# Side-chain requirements of a nanobody against a helix-turn-helix protein

The target is a helix-turn-helix domain protein from Alphaproteobacteria, possibly one domain of a longer chain. Its site combines alanine-rich helical surfaces, edged by glutamates, with loops that present a tryptophan and a lysine.

The target sequence is: MKLAKKPIFPSQCRAARALLNWSREELAAASKVSRAAIADFETDKRVVRERTTDDLRSALEAAGVEFIPENGGGPGVRLREYRGG

The starting binder, a nanobody (VHH), is: DVQLVESGGGLVQPGGSLRLSCAASGFTISTANAGWFRQAPGKEREFIGSIFPNSDDTFYAVSEKGRFTISRDNSKNTLYLQMNSLRPEDTAVYYCAALVRISGGIPRFYWGQGTLVTVSS

Folding the sequences together gives this model.
Amino acid sequence: MKLAKKPIFPSQCRAARALLNWSREELAAASKVSRAAIADFETDKRVVRERTTDDLRSALEAAGVEFIPENGGGPGVRLREYRGG
Amino acid sequence: DVQLVESGGGLVQPGGSLRLSCAASGFTISTANAGWFRQAPGKEREFIGSIFPNSDDTFYAVSEKGRFTISRDNSKNTLYLQMNSLRPEDTAVYYCAALVRISGGIPRFYWGQGTLVTVSS
């Protein structure tokens, strides 16, 4: 077992941003990851450092995103249940 | 209600300095990821930098080249942007923004109305 911290995929990052209605600029502000690094990651332009994907994951999780690992199905994302205003 | 109000914009000559203020109400600025963005005419809004909650860690966009400093005065619930060595390409509307969680909700970005900075000889 275990596992625990599995790197998120570029598609999961794009989907998470869409769920939050965030631009890459807003994700940059939330994550301490530059817009350029986010774009490179999301478009598979280059391999980014593990710290970079950890920072993106942490910011997205803090904003209410759950990342669903591959476990019999493909990877996914969803919002945690909140009572909105 | 959550509100952010920028002030301190104006006309400044190249090489000059300007300090922008962002007064927050309806939430405690020290508990939010807060920062500055700008939008130049005909361009998309651009991230400048942010300060993280409770730690005073800051993060700046590379395009600033060390000319801008973000700070926070928790006793005044206010965020600041100190801009030095200003150039004409810094002309833009500057926006304060904060990522705020209202009780029981998903955190959302809240935006001020913006303050105009014009850098012109």

Numbering is sequential along each chain and follows no antibody scheme. All structures and binding changes are computational predictions, not measurements. Each variant is made from, and compared with, the best design so far, termed the incumbent.

## 1. Phe52→Arg

Bearing Phe52→Arg, the binder is predicted to bind less strongly. In the incumbent, this CDR2 ring rests against target Ala30, Ser31 and Lys32. The variant cannot be placed reliably, but exchanging a flat nonpolar surface for a positive charge beside a lysine is plausibly unfavourable. Phe52 stays.

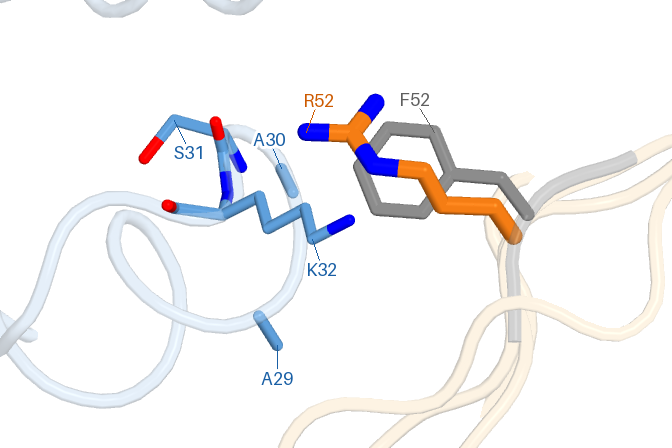
Phe52→Arg beside target Ala29, Ala30, Ser31 and Lys32, with the old side chain in gray, the new in orange and the target residues in blue. These views use one predicted model apiece and draw its polar contacts as dashes; the text goes by what most predictions agree on, which may be fewer bonds.

## 2. Gly104→Arg

Once Gly104→Arg is made, the modelled interaction remains much as in the incumbent. This CDR3 glycine only grazes target Tyr82, and arginine finds no lasting partner, perhaps because it points into solvent. The mutation is not kept.

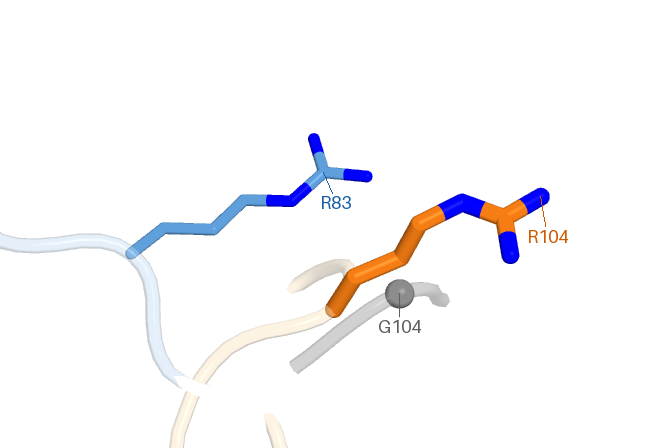
Gly104→Arg, shown with target Arg83.

## 3. Arg101→Pro

Carrying Arg101→Pro, the binder is expected to attach about as firmly as before. Proline removes a hydrogen bond from CDR3 to the backbone of target Ala62. Binder Ser50 also loses its bond to target Ala29, and binder Phe52 its packing against target Ala30. These losses appear tolerable here, but with no gain the incumbent stands.

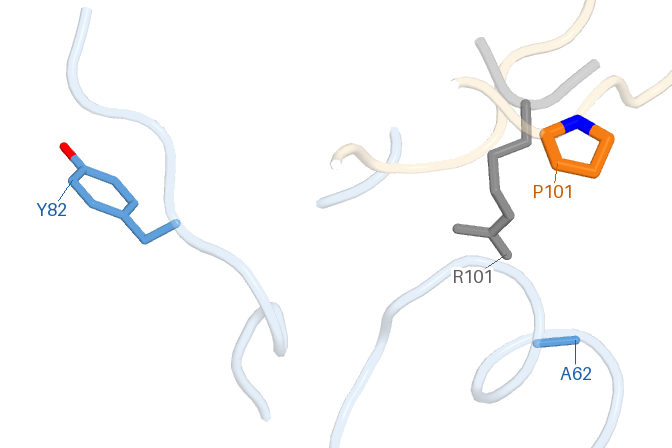
Arg101→Pro, shown with target Ala62 and Tyr82.

## 4. Leu99→Trp

With Leu99→Trp, the binder is predicted to bind far less strongly. The CDR3 leucine lies against target Trp22, whereas the variant yields no dependable binding geometry. The larger indole probably overfills a space suited to an aliphatic side chain. Leucine is retained.

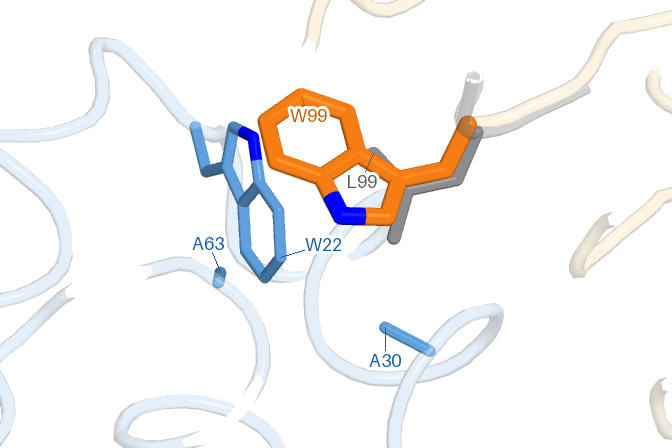
Leu99→Trp, laid onto the incumbent's pose, with target Trp22, Ala30 and Ala63.

## 5. Gly104→Ser

After Gly104→Ser, the computed interaction is essentially preserved. Serine brushes target Tyr82 just as glycine does. Together with the arginine variant, this suggests a peripheral position that accepts small and large side chains without benefiting from either. Glycine remains.

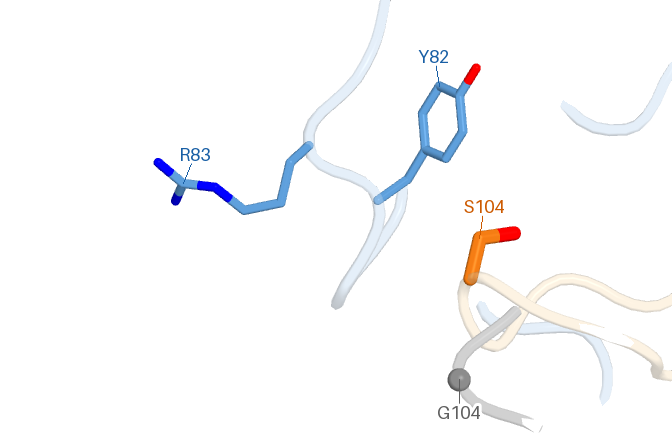
Gly104→Ser, shown with target Tyr82 and Arg83.

## 6. Phe59→Asn

Carrying Phe59→Asn, the binder is predicted to attach with roughly equal firmness. The CDR2 ring covers target Lys32, Val33 and Ser34, while asparagine instead hydrogen-bonds to the backbone of target Ala28, Ser31 and Val33. Binder Phe47 loses its backbone hydrogen bond to target Glu25. The polar gains seem only to balance the losses, and the incumbent is unchanged.

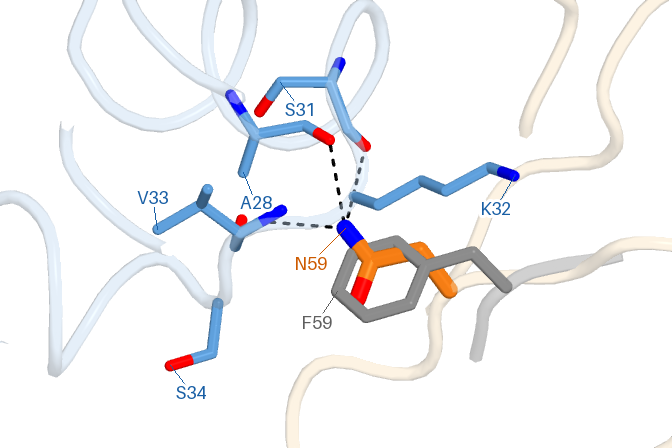
Phe59→Asn, shown with target Ala28 and Ser31 to Ser34.

## 7. Asn33→Val

Bearing Asn33→Val, the binder is predicted to bind far more strongly, and this variant becomes the incumbent. The CDR1 asparagine hydrogen-bonds to the backbone of target Ala29 and Ala30, which valine merely skims, so the contacts alone do not explain the gain. One possibility is that a compact nonpolar group suits this alanine patch better than an amide, which must shed bound water to approach it.

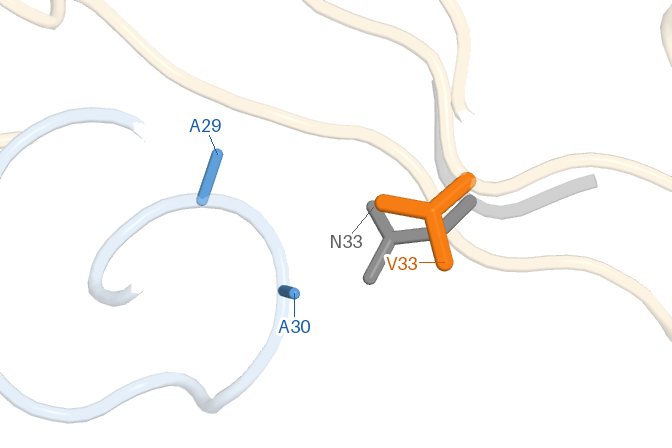
Asn33→Val, shown with target Ala29 and Ala30.

## 8. Ser50→Asn

Once Ser50→Asn is made, the modelled interaction is severely undermined. In the new incumbent, this CDR2 serine sits against target Ala29 and hydrogen-bonds to its backbone. Asparagine can also donate hydrogen bonds, yet it gives no trustworthy complex, suggesting that the space is too tight for an amide. Serine is kept.

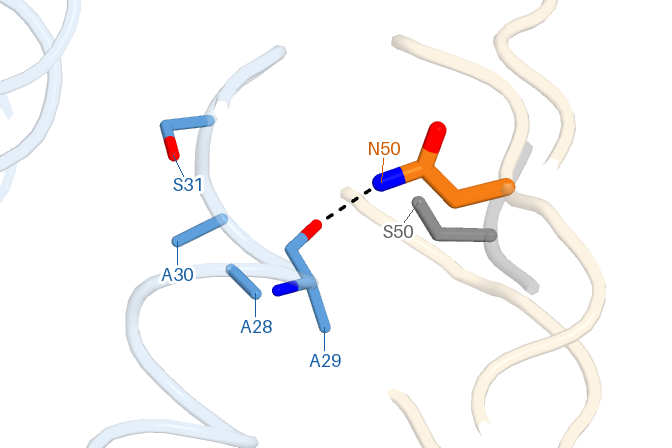
Ser50→Asn, shown with target Ala28 to Ser31.

## 9. Phe59→Val

Carrying Phe59→Val, the binder is expected to attach less firmly. Phenylalanine spans target Lys32 and Val33, but valine reaches only the lysine. Binder Phe47 also loses its packing against target Glu25, and new contacts elsewhere with target Ala29 and Ser31 do not compensate. Valine presumably offers neither the ring's reach nor the hydrogen bonding of asparagine, so Phe59 stays.

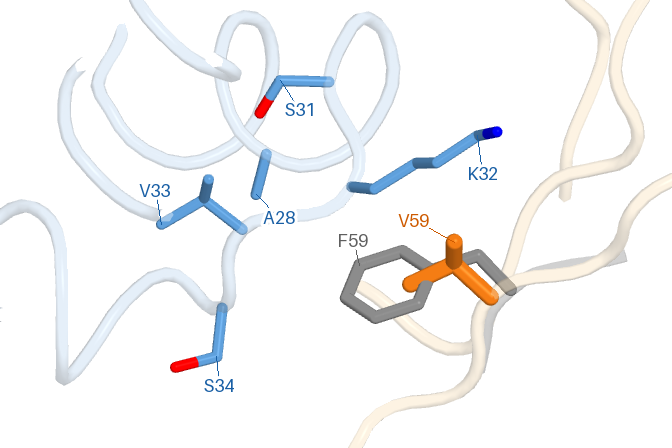
Phe59→Val, shown with target Ala28 and Ser31 to Ser34.

## 10. Leu99→Trp

Bearing Leu99→Trp, now alongside its own Val33, the binder is again predicted to bind far less strongly. Leucine's contact with target Trp22 gives way to an uncertain arrangement of the two chains. The improvement in CDR1 apparently does nothing to make room for tryptophan, and the mutation is discarded.

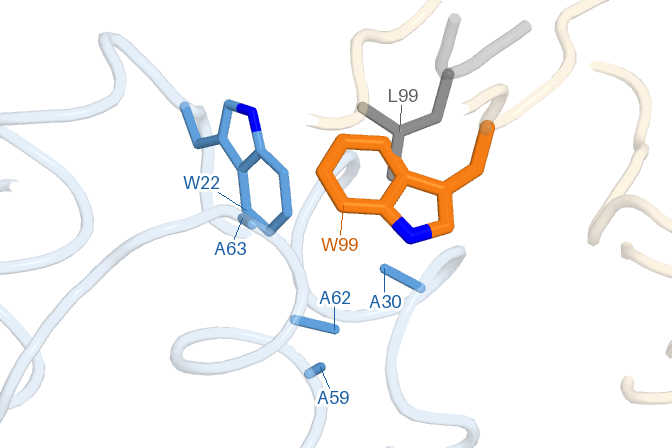
Leu99→Trp, shown with target Trp22, Ala30, Ala59, Ala62 and Ala63.

## 11. Pro107→Met

Once Pro107→Met is made, the predicted interaction is strengthened, and the mutation joins Asn33→Val in the incumbent. The CDR3 proline rests on target Ala63, whereas methionine lies against target Ala62 and forms a backbone-to-backbone hydrogen bond with it. Proline lacks a backbone NH and restricts the chain, so the benefit may owe as much to the main chain as to the side chain.

Other contacts adjust as well. Binder Phe37, Leu99 and Ile106 gain packing against target Ala29, Ala30 and Ala63, respectively. In exchange, binder Ile106 leaves target Leu79, binder Arg101 releases target Ala62, and binder Ser50 keeps only its hydrogen bond to target Ala29.

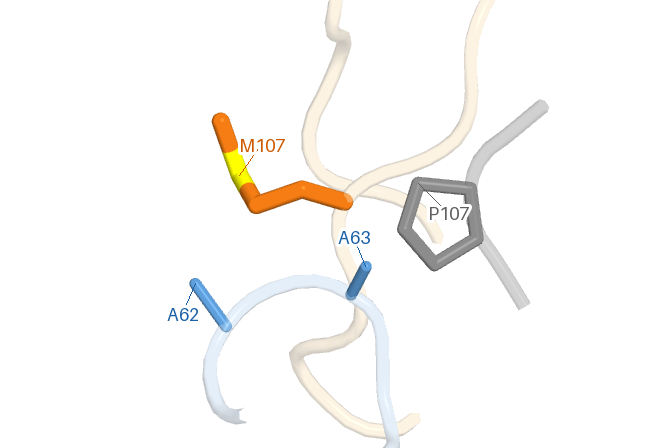
Pro107→Met, shown with target Ala62 and Ala63.

## 12. Val33→Phe

Carrying Val33→Phe in CDR1, the binder is expected to attach far less firmly. Valine lightly touches target Ala29, while the phenylalanine variant has no well-defined placement. Since valine outperforms both asparagine and phenylalanine, the position seems to need a side chain that is small as well as nonpolar. Valine is retained.

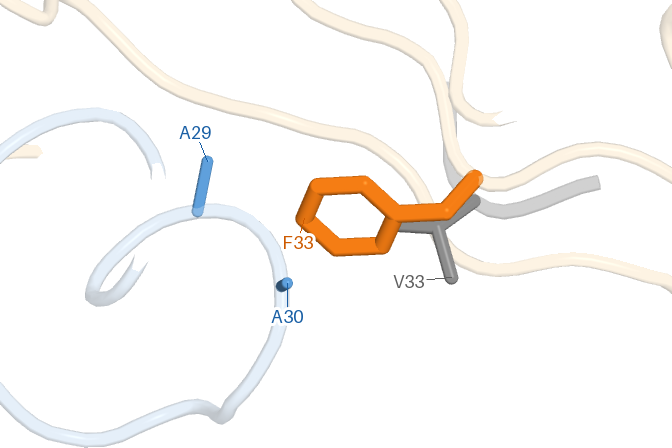
Binder Val33→Phe, shown with target Ala29 and Ala30.

## 13. Arg108→Tyr

With Arg108→Tyr, the binder is predicted to bind less strongly. Neither residue at this CDR3 position contacts the target steadily, so the effect is probably indirect. The backbone hydrogen bond of binder Met107 moves from target Ala62 to Ala63, and binder Leu99 and Ile106 lose their packing against target Ala30 and Ala63. Binder Ser50 and Arg101 regain their earlier contacts without making up the difference, and arginine stays.

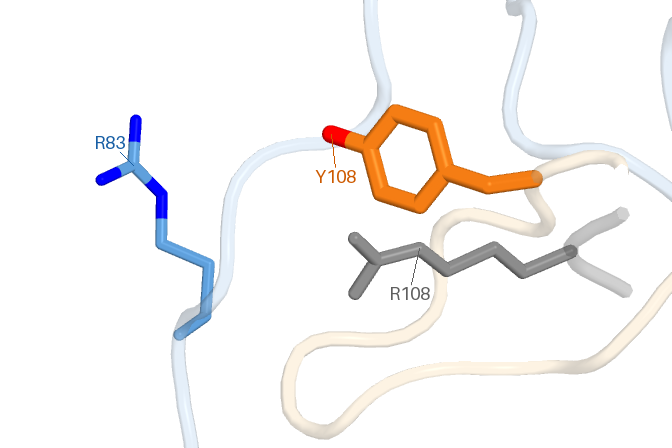
Arg108→Tyr, shown with target Arg83.

## 14. Gly105→Ala

After Gly105→Ala, the computed interaction is greatly weakened. This CDR3 glycine makes glancing contact with target Ala62 and Arg80, and alanine keeps only the former. The binder shifts on the target, its Ile106 leaving target Ala63 and Gly64 and its Met107 losing the backbone bond to target Ala62. The loop may need a conformation or close approach that only glycine allows, and the incumbent stands.

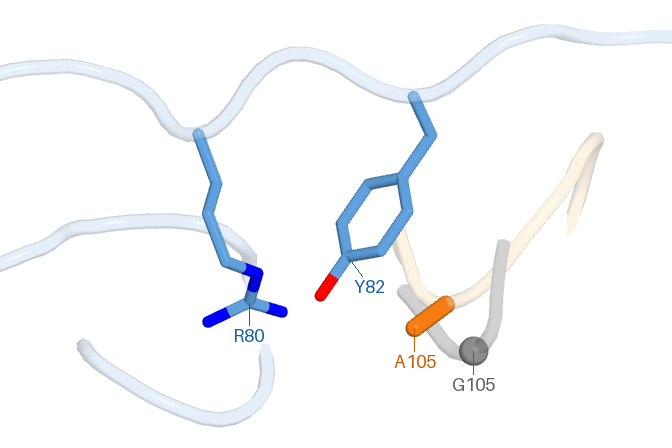
Gly105→Ala, shown with target Arg80 and Tyr82.

## 15. Asp57→Gln

Carrying Asp57→Gln, the binder is predicted to attach much less firmly. The CDR2 aspartate forms a salt bridge with target Lys32, and with glutamine no reliable complex emerges. Loss of the charge pair is the likeliest cause, although the extra length may contribute. Aspartate is kept.

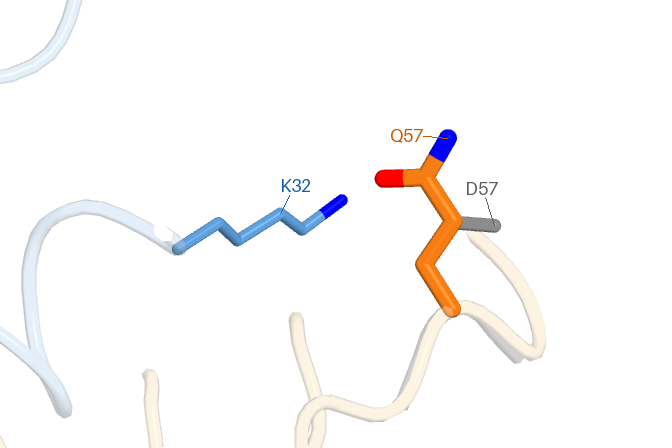
Asp57→Gln, laid onto the incumbent's pose, with target Lys32.

## 16. Arg108→Glu

Bearing Arg108→Glu, the binder is expected to bind far less strongly, and the mutation is not kept. Glutamate, like arginine, has no stable target partner, and the loss of binder Ile106's packing against target Ala63 hardly explains so large a drop. Because neutral tyrosine costs less than acidic glutamate, positive charge here may support the loop's shape or its longer-range attraction to the site.

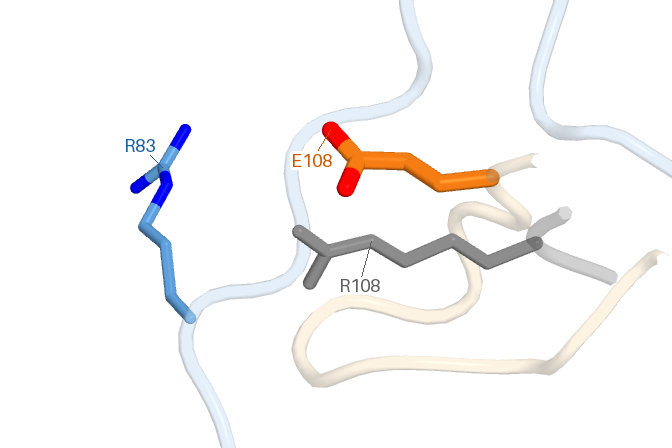
Arg108→Glu, shown with target Arg83.

## The resulting design and the target's preferences

The best design overall carries Asn33→Val/Pro107→Met. It is predicted to bind far more strongly than the starting nanobody, although its interface is modelled with only moderate confidence.

Its sequence is: DVQLVESGGGLVQPGGSLRLSCAASGFTISTAVAGWFRQAPGKEREFIGSIFPNSDDTFYAVSEKGRFTISRDNSKNTLYLQMNSLRPEDTAVYYCAALVRISGGIMRFYWGQGTLVTVSS

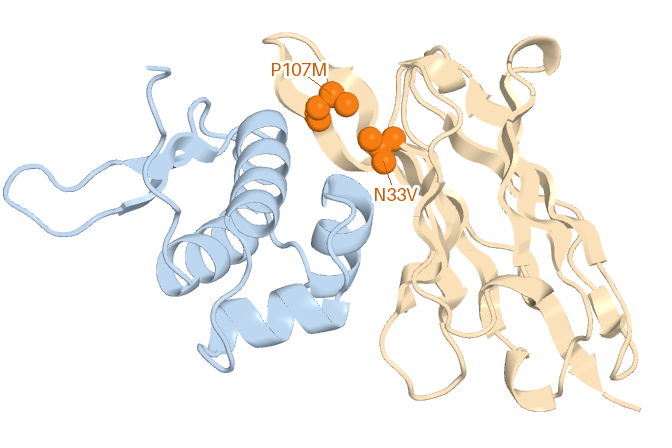
The final complex, with the target in pale blue, the binder in pale orange, and binder Val33 and Met107 as orange spheres.

The predictions favour a binder that covers the target's helical face with nonpolar surface. Framework Phe37, Phe47 and Trp111, with CDR3 Phe109, together lie over target Trp22, Glu25, Glu26, Ala28 and Ala29, although no variant tests these binder positions. Around target Trp22, Ala29 and Ala30, modest size is preferred: a compact nonpolar residue at binder position 33, a small hydrogen-bond donor at 50 and an aliphatic leucine at 99.

Target Lys32 is best met by an acidic residue at binder position 57 and an aromatic ring at 52, while 59 accepts either a ring or an amide that bonds to the target backbone. Against target Ala62 to Gly64, the models favour binder Gly105, Ile106 and Met107, with the main chain at 107 free to hydrogen-bond and a positive charge retained at 108. Binder positions 101 and 104 tolerate the mutations tried.

The changes predicted to weaken binding, and so best avoided in the binder, are added bulk at 33, 50, 99 or 105, arginine at 52, valine at 59, and removal or reversal of the charge at 108. The same holds for neutralising position 57, which costs the salt bridge to target Lys32.